# Changes to a minibinder against a Glaesserella parasuis HTH lacI-type domain-containing protein

The target was an HTH lacI-type domain-containing protein from Glaesserella parasuis.

Target sequence: MLNGKSGVSLDKIEKVQRAIEKLVYQRNMQAAQLKRGVSNKIAIILPNIIDVKYSSLYENLNANFQQDNFIFELYLTYNQEEKEQEIIKRIKEENYLFVIVDSCLTTAKEYGNVLDKCLFIEKF

Starting binder: NDNDDAFRRLLLEFLLEWQRRNGGSDDEEAVRIFILAPRVIPILFNIFFGDGDGDYVLRFNFTPRQ

Predicted complex (target, then binder):
């Protein structure tokens, strides 16, 4: 759940979004060359790829970024906490830009310092 | 249009929070996230929320609550 601290009008949201889009466009022109020391790897942590939502996610990400220099690395937990814990240890040892995760853990604390790079898909 | 507004708010909040935590400087990580997030979040939104099924949420845990 994203936490907004103050009321933000739709007009302000649009102005900030346009500023961000301009900034991203300008940085795209500078970052067209992949640079040293910055990761282009995205970890995708899912329970399985039998469920069409999960297989569609992986396929759509790869298709959308075919001409970009991003690497999507898929990890499967099968809803086993021990497997997810092993994956967390691995992503902490490597340098990932971003993490997309449907977690089977009861708490996100085990992600530790990489928690800030995580987007969680949560069922409620 | 309510789904468009929810998507725009989620995307905006993610980008603003990510930029806040990374200082807003011109670094390569910030550029790559700003290229990545606007294209990733709609894909997630369409797959998990596309039929009006409210069984899923997207969450960033950038700051723990007191």
């Amino acid at each position: 759940m994203l936490n907004g601290k103050s009321g933000v009008s739709l007009d302000k949201i649009e102005k900030v979004q346009r500023a961000i889009e301009k900034l991203v466009y300008q940085r795209n022109m500078q970052a067209a060359q992949l640079k040293r020391g910055v990761s282009n790897k995205i970890a995708i942590i899912l329970p399985n790829i039998i469920d069409v939502k999960y297989s569609s996610l992986y396929e759509n990400l790869n298709a959308n970024f075919q001409q970009d220099n991003f690497i999507f690395e898929l990890y499967l937990t099968y809803n086993q906490e021990e497997k997810e814990q092993e994956i967390i240890k691995r992503i902490k040892e490597e340098n990932y830009l971003f993490v997309i995760v449907d977690s089977c853990l009861t708490t996100a604390k085990e992600y530790g310092n990489v928690l800030d790079k995580c987007l969680f898909i949560e069922k409620f | 249009n309510d789904n468009d507004d929810a998507f725009r708010r989620l995307l905006l909040e993610f980008l603003l929070e990510w930029q806040r935590r990374n200082g807003g400087s011109d670094d390569e990580e910030a550029v790559r996230i700003f290229i990545l997030a606007p294209r990733v979040i709609p894909i997630l939104f369409n797959i998990f929320f596309g039929d009006g099924d409210g069984d899923y949420v997207l969450r960033f845990n950038f700051t723990p609550r007191q």

Every structure and binding effect described here was computed, and none was measured.

## Round 1: N61Y + T63S

Predicted binding after N61Y + T63S was stronger. In the binder's strand, Asn61 had touched target Leu115, while Tyr61 also reached Ala108 and Phe120. Binder Thr63 had no steady contact, and Ser63 only grazed target Asp116. The aromatic ring plausibly covered more nonpolar surface, though neither change was tested alone. The variant became the working design.

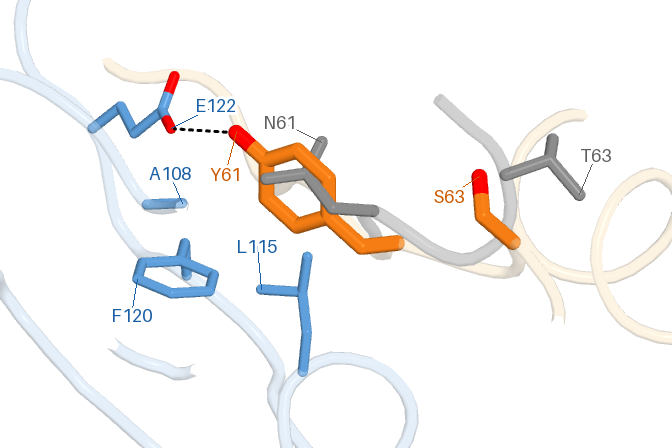
N61Y + T63S near target Ala108, Leu115, Phe120 and Glu122, with old side chains gray, new ones orange and target residues blue. Throughout, dashed lines are the polar contacts of just the one model drawn; the text counts only contacts that most of the models share.

## Round 2: E28Q + R32Y + L58T + F60D

Variant E28Q + R32Y + L58T + F60D behaved in the model as a severely compromised binder and was dropped. It could not be placed reliably on the target. In the binder's second helix, Glu28 had formed a salt bridge with target Lys117, and Arg32 had hydrogen-bonded to the backbone of target Leu97. In the strand, Leu58 had rested on target Ile121, and Phe60 on Phe98 and Leu119. Putting a charge against that nonpolar pair may have been especially costly.

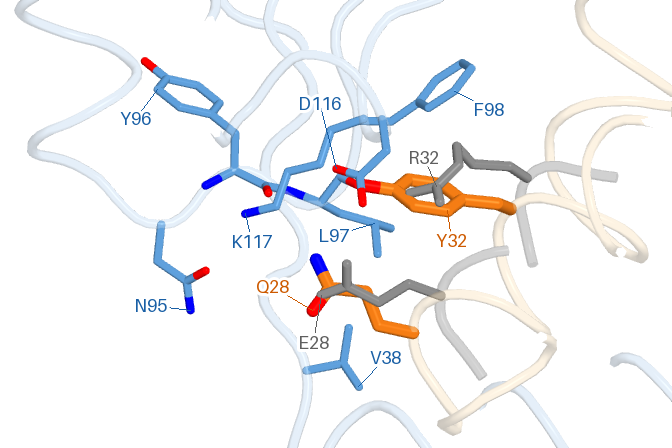
E28Q + R32Y near target Val38, Leu97, Phe98 and Lys117.

## Round 3: D27S + F34V + L36M + V40W

Per the model, binding after D27S + F34V + L36M + V40W moved downward, and the variant was discarded. Its position on the target was uncertain. Binder Asp27 had only brushed the target, but Phe34 had covered target Ile20 and Val24. Binder Leu36 and Val40 had filled a hydrophobic patch that included target Phe65 and Phe98. Tryptophan may have been too bulky there, although any of the changes could have contributed.

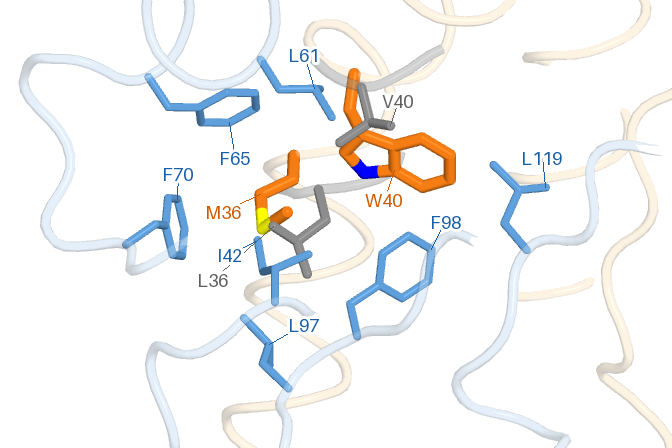
L36M + V40W near target Ile42, Leu61, Phe65, Phe70 and Phe98.

## Round 4: Q19E + E28N + F34L + L58A

Against the target, Q19E + E28N + F34L + L58A made for a worse predicted binder and was not kept. No dependable complex emerged. Binder Gln19, in the first helix, had touched target Val16. The other changes removed the charge that paired with target Lys117 and shrank the side chains facing target Ile20, Val24 and Ile121. Several small losses may have added up.

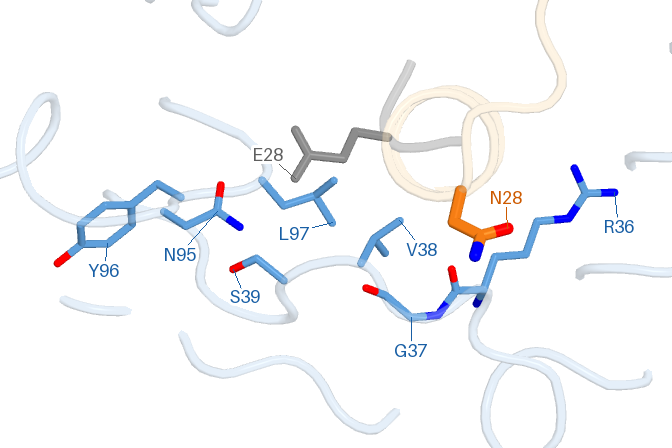
E28N, with the variant laid onto the earlier design's pose, near target Val38, Ser39 and Leu97.

## Round 5: D55S

For D55S, the computed verdict was neutral, and the working design stood. In the loop before the binder's strand, Ser55 kept Asp55's backbone hydrogen bond to target Phe124 and added contact with Lys123. Such a bond needs no particular side chain, which may explain the tolerance.

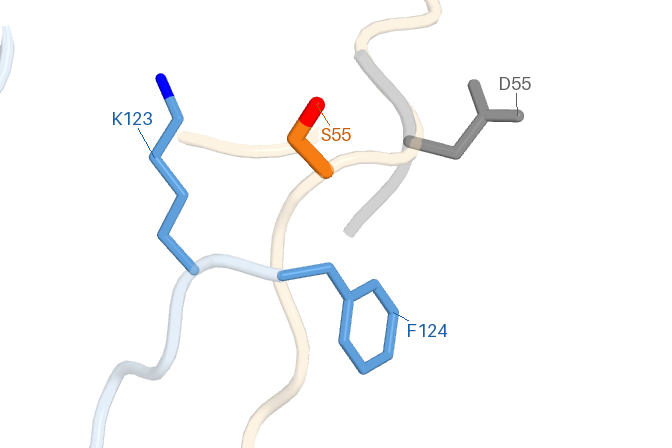
D55S, with the old binder laid onto the new pose, near target Lys123 and Phe124.

## Round 6: E28S + L36R

Predicted binding after E28S + L36R was far weaker, so both changes were dropped. The model found no convincing arrangement. Binder Leu36 had sat among target Ile42, Phe65, Phe70, Leu97 and Phe98, where a charged arginine would probably be poorly accommodated. Serine at binder position 28 also could not form the salt bridge to target Lys117.

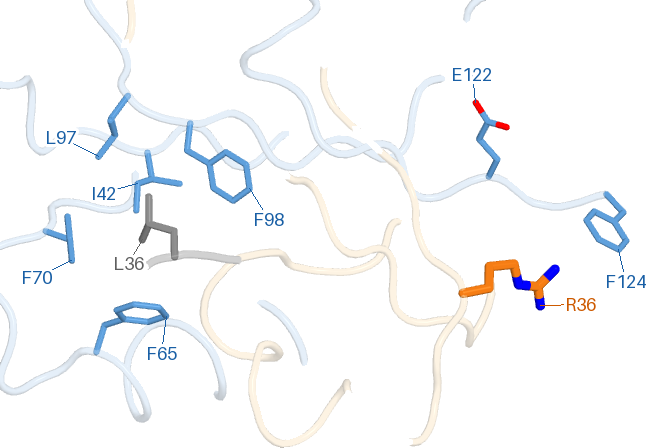
L36R, with the variant laid onto the earlier design's pose, near target Ile42, Phe65, Phe70, Leu97 and Phe98.

## Round 7: R32I

Variant R32I behaved in the model much like the working design and was not adopted. Binder Ile32 still lay against target Leu97 and Phe98, but lost the arginine's hydrogen bond to the Leu97 backbone and its contact with Lys117. This suggested that nonpolar contact was enough at this position.

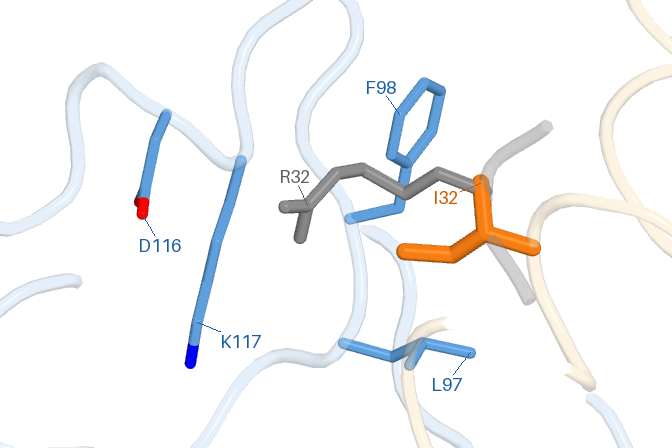
R32I near target Leu97, Phe98, Asp116 and Lys117.

## Round 8: F48Q + R59T

Per the model, binding after F48Q + R59T moved sharply downward, and the pair was discarded. The complex could not be modelled with confidence. Phe48, in the binder's second helix, had nestled against target Lys53, Tyr54, Leu57 and Ile121. Binder Arg59 had made a backbone hydrogen bond to target Phe120 and a salt bridge to Glu122. Losing the ring, the charge or both could have been responsible.

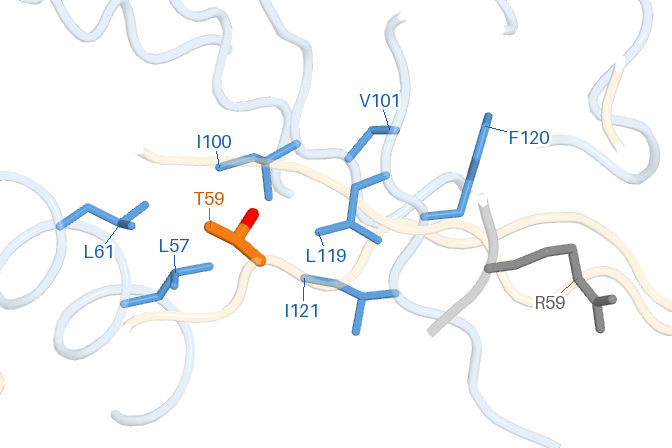
R59T, with the variant laid onto the earlier design's pose, near target Leu119, Phe120 and Ile121.

## Round 9: G52W

Against the target, G52W made for an essentially unchanged predicted binder and was left out. Gly52, in a binder loop, had no steady contact, whereas Trp52 touched target Val52 and Lys53. Elsewhere, binder Arg65 lost its salt bridge to target Asp116, and binder Arg32 came near the like charge of target Lys117. These shifts may have offset the added contact.

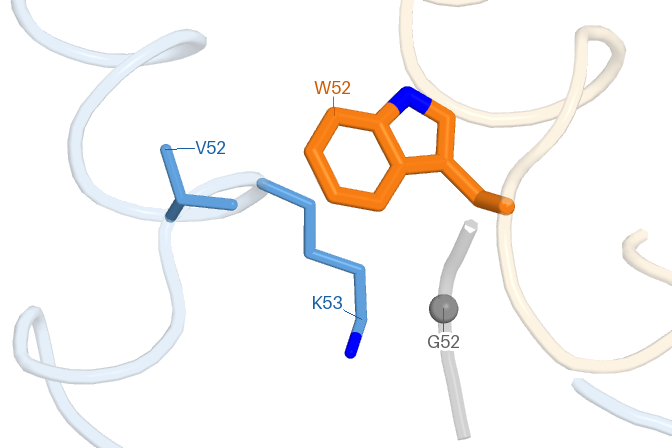
G52W near target Val52 and Lys53.

## Round 10: L36Y + I43M

For L36Y + I43M, the computed verdict was a large loss, and neither change was kept. No trustworthy placement was found. Tyrosine's extra bulk and hydroxyl may have suited the hydrophobic pocket around binder Leu36 poorly. Binder Ile43 had contacted Asn60, Leu61 and Asn64 on a target helix, so the longer methionine could also have mattered.

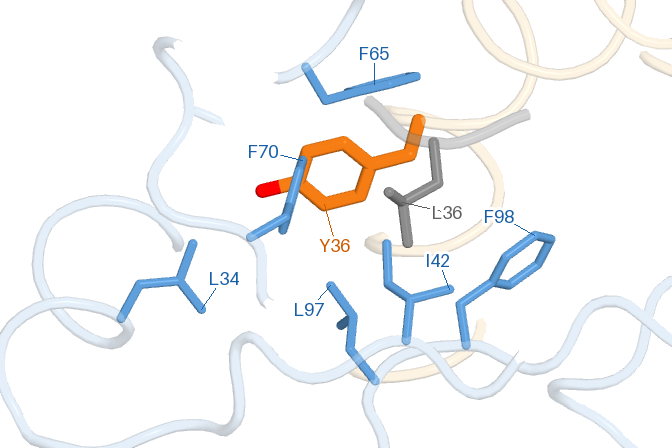
L36Y near target Ile42, Phe65, Phe70, Leu97 and Phe98.

## Round 11: F60N + R65Q

Predicted binding after F60N + R65Q was weaker, and the working design stayed as it was. The variant's binding geometry was unresolved. As in round 2, a polar residue replaced the binder ring that had covered target Phe98 and Leu119. Binder Arg65's salt bridge to target Asp116 was also removed, but it had vanished in neutral rounds 7 and 9, making Phe60 the likelier cause.

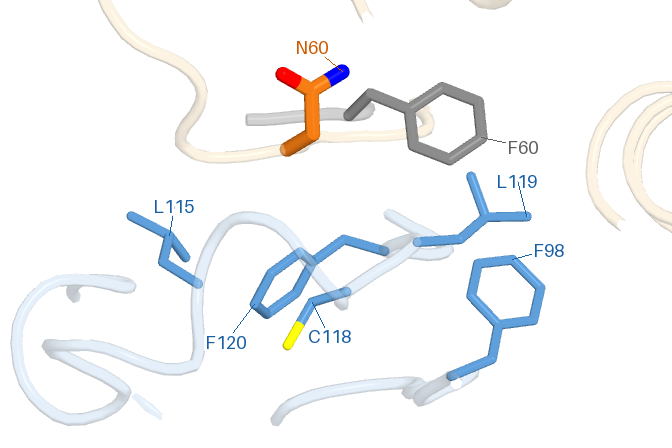
F60N, with the variant laid onto the earlier design's pose, near target Phe98, Cys118, Leu119 and Phe120.

## Round 12: G24D

Variant G24D behaved in the model as an improved binder and became the working design. Neither glycine nor aspartate at this binder loop position held steady contact with the target. Nearby, binder Asp27 gained a salt bridge to target Lys35, while some packing elsewhere was lost. An indirect effect on the loop was possible, but the contacts did not settle the cause.

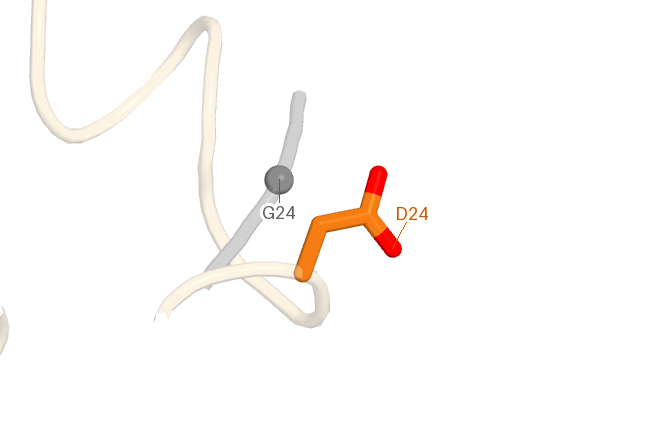
G24D, with no target residue close enough to be drawn.

## Round 13: A37V

Per the model, binding after A37V moved upward, and the change was carried forward. Ala37, in the binder's second helix, had scarcely reached target Phe98, whereas Val37 sat against it, probably filling spare space. The binder also shifted. Its Phe14 met target Phe98 and its Arg21 paired with target Asp116, while the salt bridge gained in round 12 disappeared.

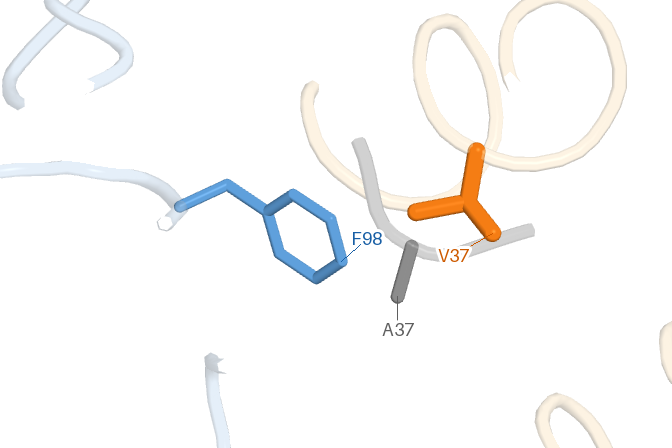
A37V beside target Phe98.

## Round 14: N22Y + V40I

Against the target, N22Y + V40I made for a better predicted binder, which became the working design. Binder position 22 had no steady target contact before or after. Binder Ile40 retained valine's contacts with target Phe65 and Ile100, though not with Leu61. Binder Arg21 traded its salt bridge with target Asp116 for a hydrogen bond to that residue's backbone. Isoleucine may have fitted more snugly, but the contacts offered no clear explanation.

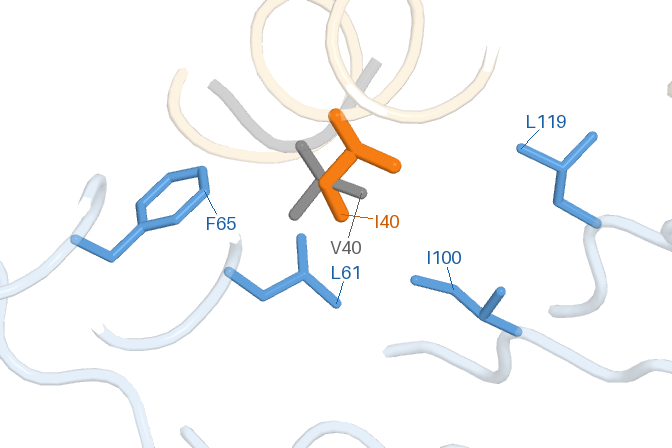
V40I near target Leu61, Phe65, Ile100 and Leu119.

## Round 15: D26I + I43V + D55S + V57R

For D26I + I43V + D55S + V57R, the computed verdict was a gain, and all the changes were carried forward. In the binder's strand, Arg57 kept valine's backbone hydrogen bond to target Glu122 and added a salt bridge to it. Binder Val43 touched target Asn60 and Leu61 instead of Leu61 and Asn64, and position 26 remained peripheral. Binder Ser55 again met target Lys123, as it had without benefit in round 5. The new charge pair was a plausible contributor, though it was not isolated.

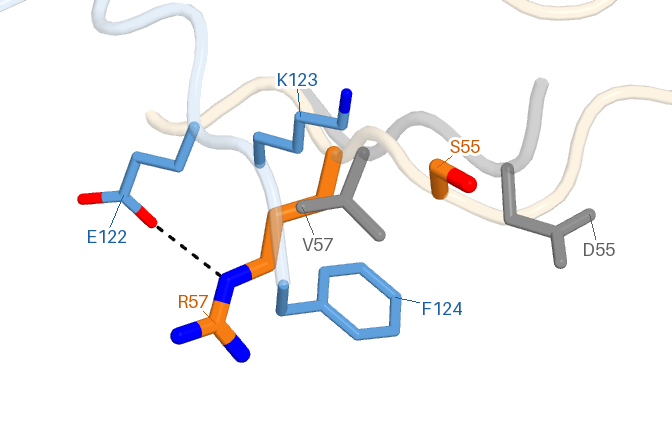
V57R + D55S, with the old binder laid onto the new pose, near target Glu122, Lys123 and Phe124.

## Round 16: I33L + L44V

Predicted binding after I33L + L44V was about the same, and the pair was not adopted. In the binder's second helix, Leu33 preserved the contacts with target Leu97, Phe98 and Lys117. Binder Val44 kept target Leu119 but no longer reached Leu57. Both positions appeared to tolerate these similar nonpolar side chains.

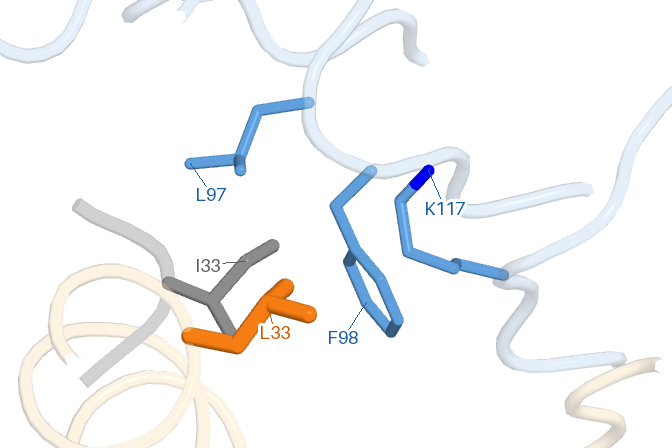
I33L near target Leu97, Phe98 and Lys117.

## The final design and what the target wants

The best design was that of round 15, combining N22Y + G24D + D26I + A37V + V40I + I43V + D55S + V57R + N61Y + T63S. Its modelled interface was confident, and its predicted binding was far better than the starting binder's.

Final binder: NDNDDAFRRLLLEFLLEWQRRYGDSIDEEAVRIFILVPRIIPVLFNIFFGDGDGSYRLRFYFSPRQ

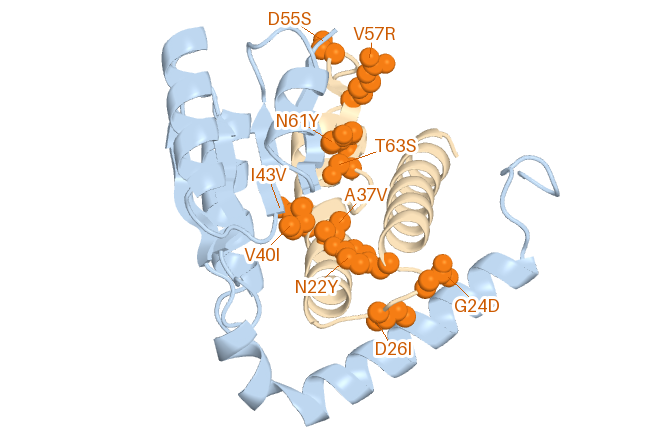
The final complex, with the target pale blue, the binder pale orange and side chains differing from the start as orange spheres.

The predictions favored a nonpolar face on the binder's second helix. Leu36, Val37 and Ile40 supplied medium-sized aliphatic side chains to the patch around target Phe65, Phe70, Phe98 and Ile100. Further along, binder Val43, Leu44 and Ile47 covered the target helix bearing Leu57 and Leu61, and Phe48 set a ring against target Tyr54 and Ile121.

They also favored a binder strand hydrogen-bonded along the target's backbone from Cys118 to Phe124. Binder Leu58 and Phe60 provided nonpolar cover for target Leu119, Tyr61 lay on target Phe120, and Arg57 and Arg59 complemented target Glu122.

The predictions disfavored variants with charged or bulky residues at binder positions 36 and 40, polar ones at 48 and 60, smaller ones at 34 and 58, or no charge at 28 or 59. Those changes all came in combinations, so their individual costs remained uncertain. Binder positions 32, 52 and 55 tolerated the substitutions tested alone, but extra contact at 52 or 55 brought no predicted gain by itself.